# Reading a nanobody interface on a ToxN/AbiQ family toxin

The target is a type III toxin-antitoxin system ToxN/AbiQ family toxin from Eubacteriales.

Target sequence: MDKKRNRPFVGIVFSINGYKYYAPLTSPKPKHLAMKNQIDFLKIKGGAWGAINLNNMIPIHENSLQIVNMKILPTDDKPTINYKNLLSNQLSWCNKTENSTFITSRAQKLYDMVVQKKAQPQLVQRCCDFSIVEAQYLVYCRNHNLTHEDSMSQ

Starting nanobody, numbered straight along the chain: EVQLLESGGGLVQAGDSLRLSCAASGRTFSNYAMGWFRQAPGKEREFVAAIFWSGRRTYYADSVKGRFTISRDNAKNTVYLQMNSLKPEDTAIYYCAAYWVIGPGSDILTGNAAYWGQGTQVTVSS

Computed backbone of the complex, before any changes:
Amino acid sequence: MDKKRNRPFVGIVFSINGYKYYAPLTSPKPKHLAMKNQIDFLKIKGGAWGAINLNNMIPIHENSLQIVNMKILPTDDKPTINYKNLLSNQLSWCNKTENSTFITSRAQKLYDMVVQKKAQPQLVQRCCDFSIVEAQYLVYCRNHNLTHEDSMSQ
Amino acid sequence: EVQLLESGGGLVQAGDSLRLSCAASGRTFSNYAMGWFRQAPGKEREFVAAIFWSGRRTYYADSVKGRFTISRDNAKNTVYLQMNSLKPEDTAIYYCAAYWVIGPGSDILTGNAAYWGQGTQVTVSS
Repeated sequence: MDKKRNRPFVGIVFSINGYKYYAPLTSPKPKHLAMKNQIDFLKIKGGAWGAINLNNMIPIHENSLQIVNMKILPTDDKPTINYKNLLSNQLSWCNKTENSTFITSRAQKLYDMVVQKKAQPQLVQRCCDFSIVEAQYLVYCRNHNLTHEDSMSQ
Repeated sequence: EVQLLESGGGLVQAGDSLRLSCAASGRTFSNYAMGWFRQAPGKEREFVAAIFWSGRRTYYADSVKGRFTISRDNAKNTVYLQMNSLKPEDTAIYYCAAYWVIGPGSDILTGNAAYWGQGTQVTVSS
């Protein structure tokens, strides 16, 4: 009986500026199909497989990631199977070279626009202050004896 | 683009050890999580081991825990698989995989990799 299921908050992890960034995935909703791609909200498969919410992206350390087994089990109910299949599709889409390039390019552009204050005020307000959260991430790493091990990417 | 090239396979006896290497070329290796998969004749490709970007976090299939060790050297753009106590059922083509994006461990286990190597044959005789 699956009454206490707590699904972890699910997202993708990718690299920009030498940091690992986490951005949440959303499930598909009817409004996604009508929405245009935005600099900070990227539809997956035209919205059919949800979207990537880049405005909520934050730096993370890999030790903060929880591993979730996505193998379909004989005991999985239909909603669980559908969820695992959706996530598998989202991750496969994100890993295709054209899509990963697009995600990285948009994430970098959004980062630069927000950090340099070149975006409209509403976009800046929706996003994390990336310079502040990066500083907080580095303090977190030092306080927990975690090494920030990534080199700056060029 | 990333290119992956496996090496170190061969024919060995049960109980022997082998070390596989996977050399990556192209873009920044430290931006990729890495994995090993294997495929025996007539079977589906199956997960063997995975390693996160820093090399500190690893994950193994139950069938290889305690016998296989995955590691990486980011300065050399190489991931390794040390295979000890080899058994005939370990006979397979071993593939290296690279992941640009991962969810919480899920796509490494399911084989949703961005790039695959061509594979290296490991044959373990009785």

All structures here, and every effect on binding, are computed predictions, not laboratory measurements.

## A114D

Problem: The parent sequence, for now the starting nanobody, has Ala114 in CDR3, packed against the target's Asn95. The change A114D puts a larger, negatively charged side chain there. Can this spot accept it?

Solution: The variant is predicted to bind worse, so the parent sequence stays as it is. Asp114 makes only slight contact with target Leu91 and Asn95, and the whole pose shifts. The binder's Arg57 gains a hydrogen bond to the backbone of Asn63, but Asn31 loses its packing on Ser15, Val101 on Cys94 and Asn112 on Ser92. A likely reason is that a charged group is a poor neighbor for a surface that includes a leucine.

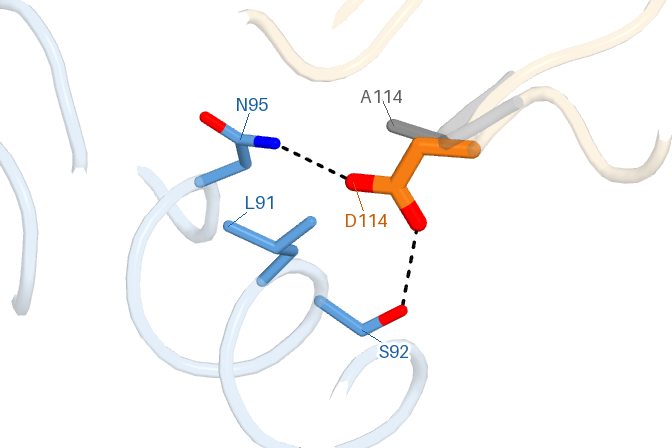
A114D, with the old side chain in gray, the new one in orange and target residues Leu91, Ser92 and Asn95 in blue; the old binder is laid onto the new pose. Throughout, dashed lines are the polar contacts of just the one model drawn; only those that persist from model to model count as bonds in the text.

## W53K and P104V

Problem: Trp53 in CDR2 packs on target residues Val13, Lys20, Glu62 and Leu65, and its backbone hydrogen-bonds to Glu62. Pro104 in CDR3 lightly touches a stretch from Val10 to Val68. One variant makes both changes, W53K and P104V. What happens when lysine replaces the tryptophan and valine the proline?

Solution: The modelled interaction gets far weaker, and the parent sequence is kept. The model no longer places the binder convincingly, so there are no new contacts to compare. Lysine lacks tryptophan's broad aromatic surface, which may matter here, but this variant cannot separate the two changes.

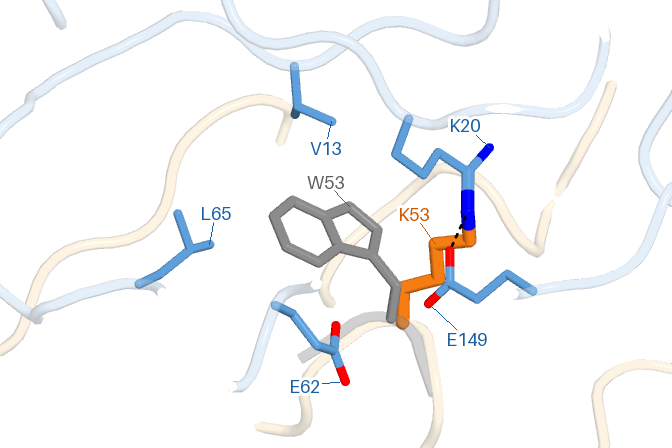
W53K, drawn with target residues Val13, Lys20, Glu62, Leu65 and Glu149.

## W100H and A113R

Problem: Trp100 in CDR3 packs on the target's Phe14, Ser100 and Thr104, with a side-chain hydrogen bond to Thr104 and a backbone one to Asn95. Nearby, Ala113 just reaches Asn95. The changes are W100H and A113R. Does a smaller ring plus a long, charged arm make a good exchange?

Solution: This variant scores below the parent sequence, which remains unchanged. Arg113 is busy: it hydrogen-bonds to Ser88 and packs on Ser88, Leu91, Ser92 and Asn95. His100, however, keeps only its packing on Ser100, and contacts by Asn31, Val101 and Asn112 disappear. The loss of aromatic surface at 100 may outweigh the new contacts, though the pair was tested only together.

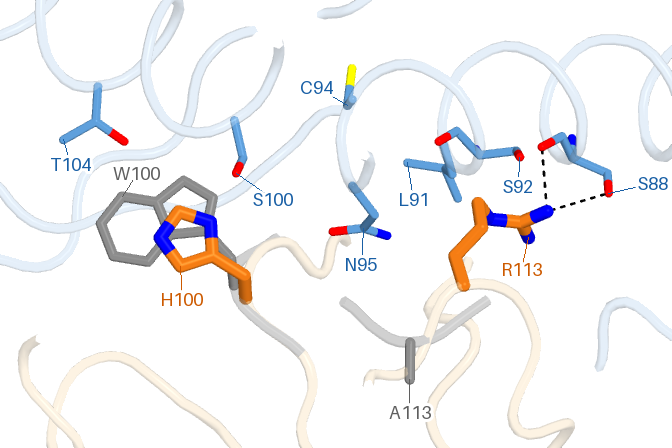
W100H and A113R, drawn with target residues Ser88, Leu91, Ser92, Cys94, Asn95, Ser100 and Thr104.

## G26L and P104N

Problem: Gly26 in CDR1 has no steady contact with the target. Pro104, still present in the parent sequence, has only light ones. The changes are G26L and P104N. Could a polar side chain find more to do at 104?

Solution: The variant is predicted to bind better, and both changes carry forward into the parent sequence. Leu26 still has no steady target contact. Asn104 hydrogen-bonds through its side chain to the backbone of target Phe9, pairs backbone to backbone with Gly11, and packs on Tyr22 and Leu65. Asparagine's side chain can hydrogen-bond where proline's cannot, which probably helps. The contacts point to 104, but no variant isolates it.

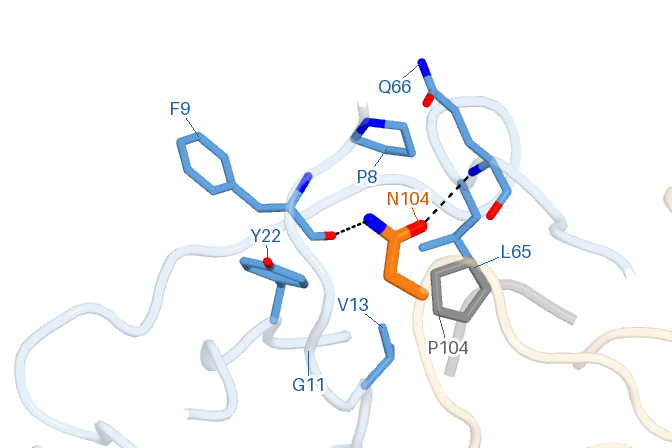
P104N, drawn with target residues Pro8, Phe9, Gly11, Val13, Tyr22, Leu65 and Gln66.

## V101L

Problem: Val101 in CDR3 packs on the target's Ile12 and Cys94, while its backbone hydrogen-bonds to Asn95. V101L keeps the side chain hydrophobic but makes it larger. Is more bulk useful?

Solution: The change is predicted to be harmful, and valine stays. Leu101 keeps Cys94 and the backbone bond but loses Ile12. Elsewhere, Arg56 gains a hydrogen bond to Thr147, while Asn31 loses contacts with Ser15 and Ser151, and Asn104 with Tyr22. Since both side chains are hydrophobic, size is the likelier problem.

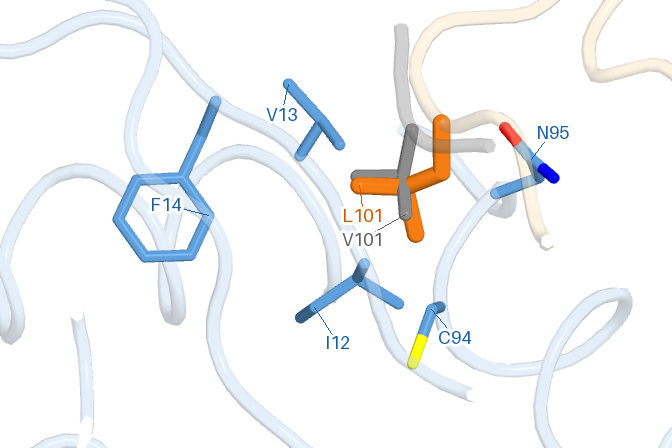
V101L, drawn with target residues Ile12, Val13, Phe14, Cys94 and Asn95.

## F52K

Problem: Phe52 in CDR2 packs on target residues Glu62, Leu65 and Ile67. The change F52K introduces a positive charge beside Glu62. Can that attraction make up for the lost ring?

Solution: It is predicted to diminish binding severely, and the parent sequence keeps Phe52. No trustworthy placement of the binder emerges, so the new contacts cannot be read. The likely reason is that lysine is a poor substitute for an aromatic side chain resting on Leu65 and Ile67.

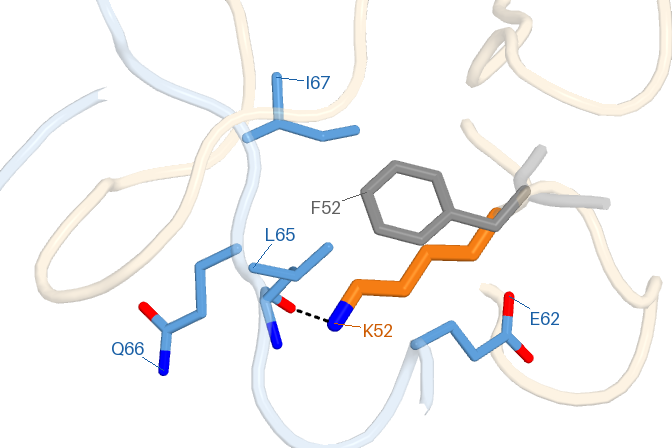
F52K, drawn with target residues Glu62, Leu65, Gln66 and Ile67.

## S106V and N112W

Problem: Two CDR3 residues change together. Ser106 lightly touches the target's Gln66, Ile67 and Val68. Asn112 packs on Leu91 and Ser92 and hydrogen-bonds to Asn95 through its backbone. Do the bulkier side chains of S106V and N112W fill space usefully?

Solution: The modelled interaction gets weaker, so neither change is kept. Val106 retains only a light touch on Val68, and Trp112 packs on Ser92 alone, without the backbone bond to Asn95. Asn31 also loses its bond to Ser151, and Gly105 its backbone pairing with Gln66. Bulk seems poorly accommodated, but which position suffers more is unresolved.

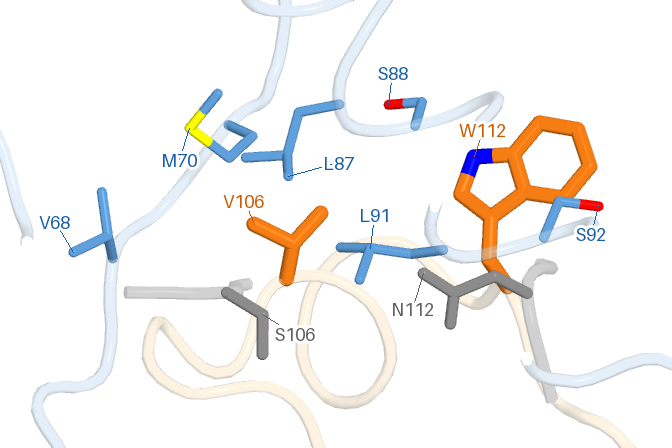
S106V and N112W, drawn with target residues Val68, Met70, Leu87, Ser88, Leu91 and Ser92.

## W53E

Problem: Trp53 still packs on Val13, Lys20, Glu62 and Leu65 of the target. W53E, made alone, offers a negative charge near Lys20 but also near Glu62. Does reversing the charge tried earlier at this position help?

Solution: The variant is predicted to bind far worse, and the tryptophan stays. Again the binder has no reliable modelled position. Lysine and glutamate carry opposite charges, yet both lack the aromatic surface, so losing that surface is the simplest inference.

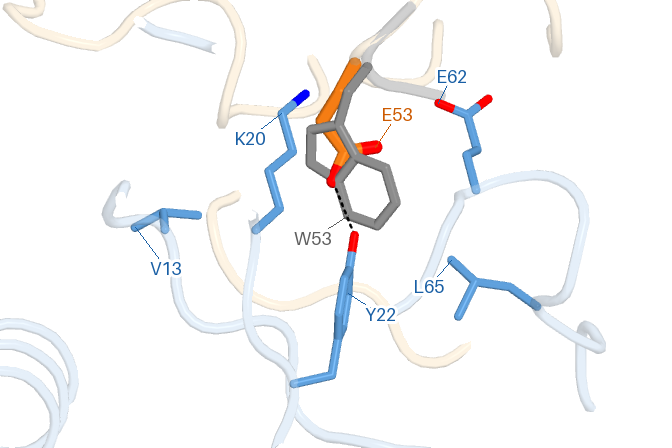
W53E, drawn with target residues Val13, Lys20, Tyr22, Glu62 and Leu65.

## S106A and D107N

Problem: Ser106 has light contacts with target residues Gln66, Ile67 and Val68, and neighboring Asp107 packs on Met70. S106A removes a hydroxyl, and D107N removes a negative charge. What does the loop do with less polarity and less charge?

Solution: The pair is predicted to boost binding, and both changes join the parent sequence. Ala106 packs on Val68 and Met70, while Asn107 packs on Leu91. Asn104 gains hydrogen bonds to Gly11 and Val68, and Asn112 gains one to Ser92; Asn104's packing on Tyr22 and Gly105's pairing with Gln66 are lost. A small, apolar alanine plausibly suits Val68 and Met70, but the benefit belongs to the pair.

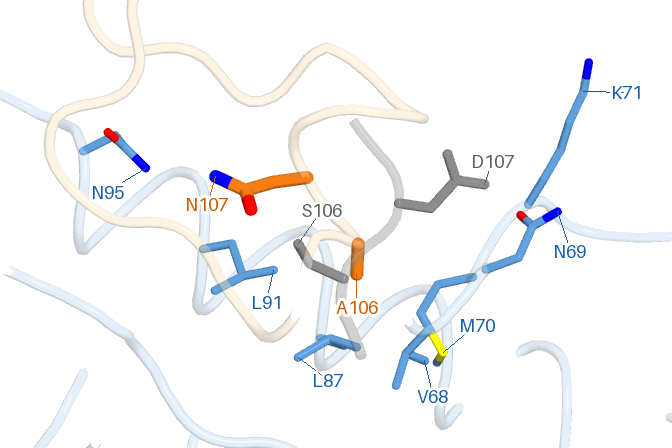
S106A and D107N, drawn with target residues Val68, Asn69, Met70, Lys71, Leu87, Leu91 and Asn95.

## Y59T and Y115W

Problem: Tyr59 in CDR2 packs on the target's Ile67, and Tyr115 in CDR3 hydrogen-bonds to Thr97. The changes are Y59T, which trims a ring away, and Y115W, which enlarges one. Are these tyrosines replaceable?

Solution: Together, the changes score below the parent sequence, and both tyrosines remain. Thr59 still packs on Ile67, but Trp115 only skims Thr97 and loses the hydrogen bond. That loss may contribute, although the smaller surface at 59 could too.

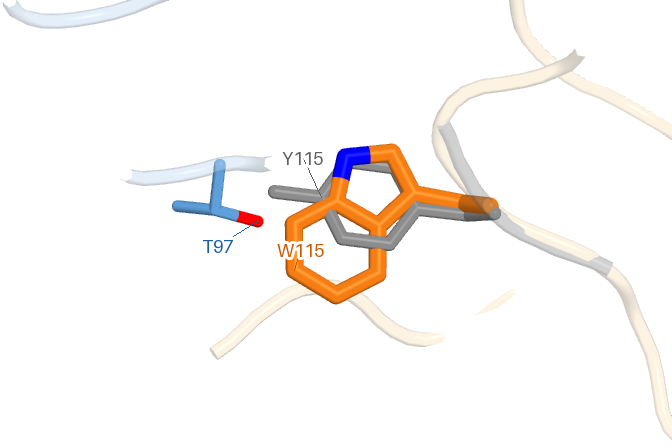
Y115W, drawn with target residue Thr97.

## V101I and N104I

Problem: Val101 packs on target Ile12 and Cys94. Asn104 hydrogen-bonds to the backbones of Phe9, Gly11 and Val68 and packs on Val10. V101I and N104I make both positions larger or greasier. Can hydrophobic contact replace the polar network?

Solution: Binding is predicted to be far worse, and the parent sequence keeps Val101 and Asn104. Ile101 actually adds packing on Ser100 and Ile103. Ile104 packs on Val13, Tyr22 and Leu65 and keeps its backbone pairing with Gly11, but the side-chain hydrogen bonds and the Val68 pairing are gone. Isoleucine's side chain cannot hydrogen-bond, a probable cost, though the two changes are not separated.

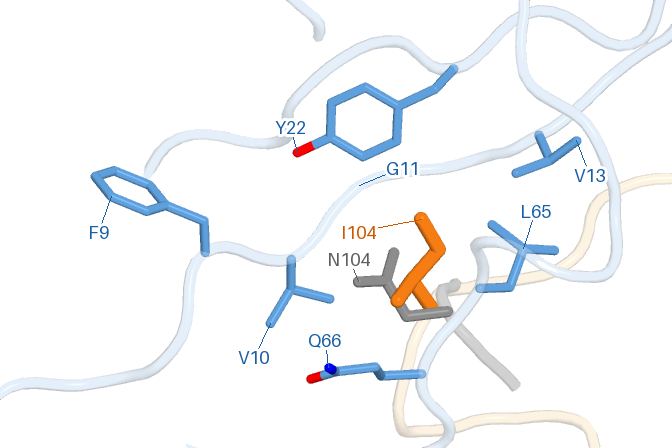
N104I, drawn with target residues Phe9, Val10, Gly11, Val13, Tyr22, Leu65 and Gln66.

## A113Q

Problem: Ala113 barely reaches the target's Asn95. A113Q supplies a longer, uncharged polar side chain. Is there room to gain a contact?

Solution: The change is predicted to be very harmful, and alanine stays. Gln113 does pack on Ser92, but Asn112 loses its hydrogen bonds to Ser92 and Asn95, and Ala114 loses its packing on Asn95. The longer side chain probably disturbs its neighbors more than its own contact repays.

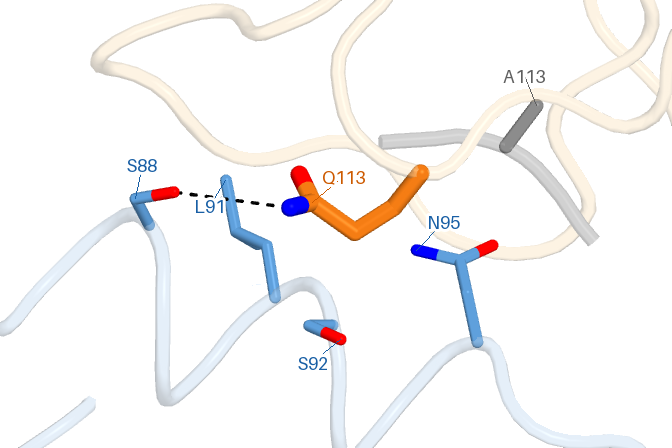
A113Q, drawn with target residues Ser88, Leu91, Ser92 and Asn95.

## N31F and S54N

Problem: Asn31 in CDR1 hydrogen-bonds to target Ser15 and Ser151 and packs on Ser15. Ser54 in CDR2 hydrogen-bonds to Glu62 through both side chain and backbone, and packs on Glu149. What do N31F and S54N do to this polar edge?

Solution: The modelled interaction gets far weaker, so both original residues stay. Phe31 only packs on Ser15, Asn54 keeps one hydrogen bond to Glu62, and the pose shifts, costing contacts at Asn104 and Asn107. Phenylalanine cannot replace asparagine's side-chain hydrogen bonds, a likely part of the loss, but the shares of the two changes are unknown.

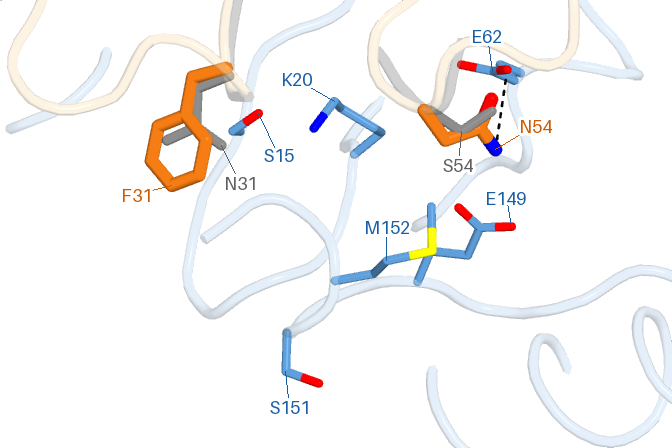
N31F and S54N, drawn with target residues Ser15, Lys20, Glu62, Glu149, Ser151 and Met152.

## V101T

Problem: Val101 packs on target Ile12 and Cys94, with its backbone bonded to Asn95. V101T keeps nearly the same size but adds a hydroxyl. Does polarity belong in this spot?

Solution: The variant scores above the parent sequence, and Thr101 is carried forward. It keeps all the valine's contacts and adds a side-chain hydrogen bond to the backbone of Val13. Trp100 gains packing on Cys94 and loses it on Thr104. The extra hydrogen bond, at little cost in size, is the likely reason.

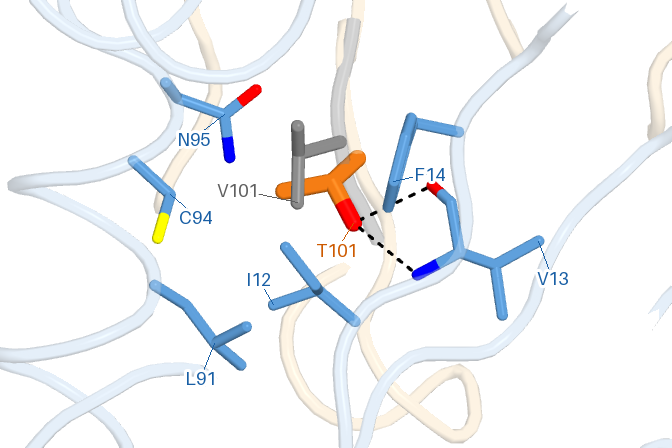
V101T, drawn with target residues Ile12, Val13, Phe14, Leu91, Cys94 and Asn95.

## Y99H

Problem: Tyr99 in CDR3 makes only slight contact with the target's Asn95. Y99H swaps in a smaller, more polar ring. Does so marginal a residue matter?

Solution: Binding is predicted to be far worse, and Tyr99 stays. His99 has no steady target contact. Arg57 gains packing on Leu65, but Trp100 loses Cys94, Asn104 its bond to Gly11 and Asn112 its bond to Ser92. Tyr99's own contact is too small to explain so large a drop; it may support the loop indirectly.

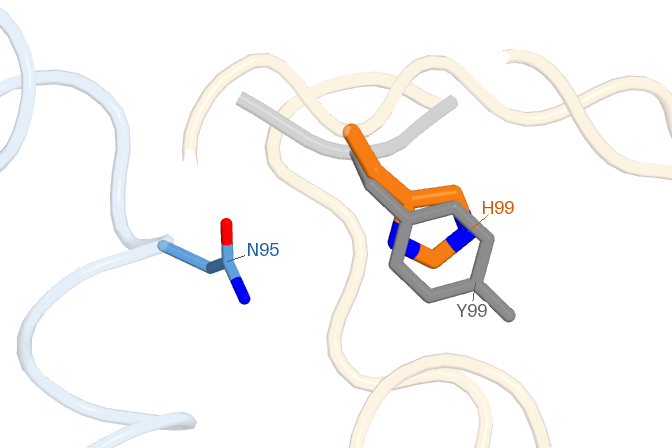
Y99H, drawn with target residue Asn95.

## F52K and R57L

Problem: Phe52 packs on target Glu62, Leu65 and Ile67. Arg57 in CDR2 packs on Glu62 and hydrogen-bonds to the backbones of Glu62 and Leu65. This variant combines F52K with R57L. Does moving the positive charge from 57 to 52 preserve the interaction?

Solution: It is predicted to bind far worse, and neither change is kept. The model gives no dependable pose. F52K alone is already predicted to be very damaging, and leucine cannot make arginine's side-chain hydrogen bonds, but R57L's own effect remains untested.

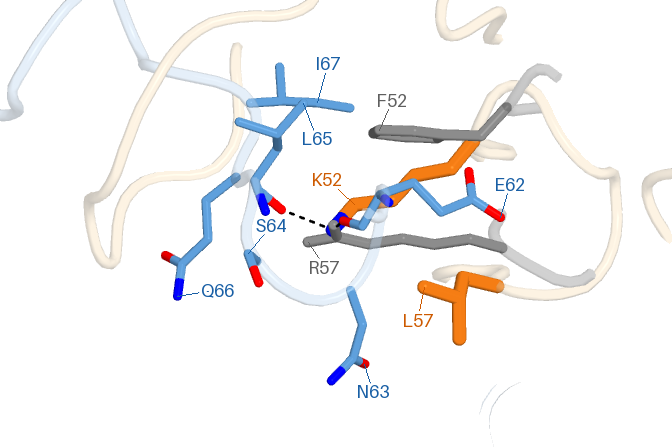
F52K and R57L, drawn with target residues Glu62, Asn63, Ser64, Leu65, Gln66 and Ile67.

## L109F and T110D

Problem: Leu109 in CDR3 lightly touches the target's Ile67 and Asn69, and Thr110 packs on Met70 and Lys71. The changes are L109F and T110D. Do an added ring and a negative charge alter the balance?

Solution: The pair is predicted to be harmless, scoring about level with the parent sequence, which is retained. Phe109 packs on Ile67, while Asp110 only touches Ser88 and Asn112 loses its bond to Ser92. Gains and losses may roughly cancel.

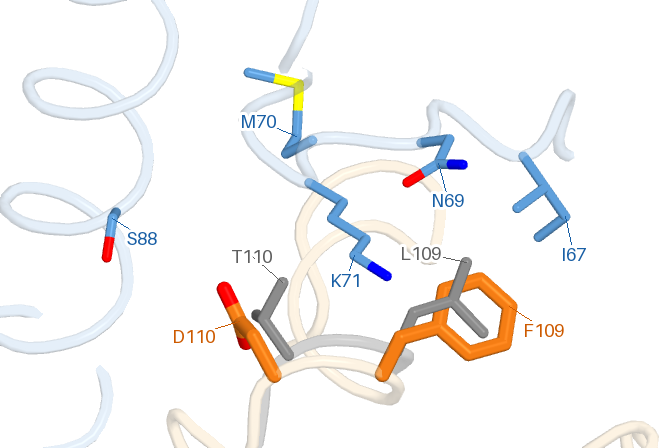
L109F and T110D, drawn with target residues Ile67, Asn69, Met70, Lys71 and Ser88.

## The final design

The best design overall is the V101T variant, which carries G26L, P104N, V101T, S106A and D107N. It is predicted to bind far better than the starting nanobody.

Final nanobody sequence: EVQLLESGGGLVQAGDSLRLSCAASLRTFSNYAMGWFRQAPGKEREFVAAIFWSGRRTYYADSVKGRFTISRDNAKNTVYLQMNSLKPEDTAIYYCAAYWTIGNGANILTGNAAYWGQGTQVTVSS

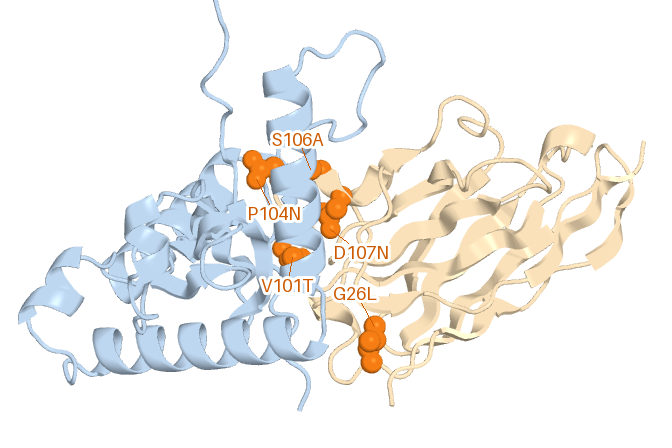
The whole final complex, with the target in pale blue, the binder in pale orange and the side chains that differ from the start as orange spheres.

## What this target wants from a binder

The predictions favor an aromatic anchor in CDR2. Phe52 and Trp53 rest on the target around Glu62 and Leu65, and charged replacements at either are predicted to be severely damaging. Arg57 and Ser54 add hydrogen bonds there and are worth keeping, although neither was tested alone.

In CDR3, position 101 favors a compact side chain that can also hydrogen-bond: threonine scores above valine, and leucine below it. Position 104 appears to want asparagine, reaching the backbones of Phe9 and Gly11, although its changes always came with others. Small, apolar Ala106 beside uncharged Asn107 is favored as a pair.

Near target Ser92 and Asn95, the predictions favor keeping Ala113 and Ala114 small, avoiding glutamine at 113 and aspartate at 114. Tyr99 deserves protection despite its slight contact. Trp100, Asn112 and Tyr115 also look worth keeping, with less certainty because their replacements were tested in pairs; the same holds for Asn31 in CDR1. Positions 109 and 110 seem more tolerant, at least when changed together. Above all, a new contact is not enough if it disturbs the neighbors already in place.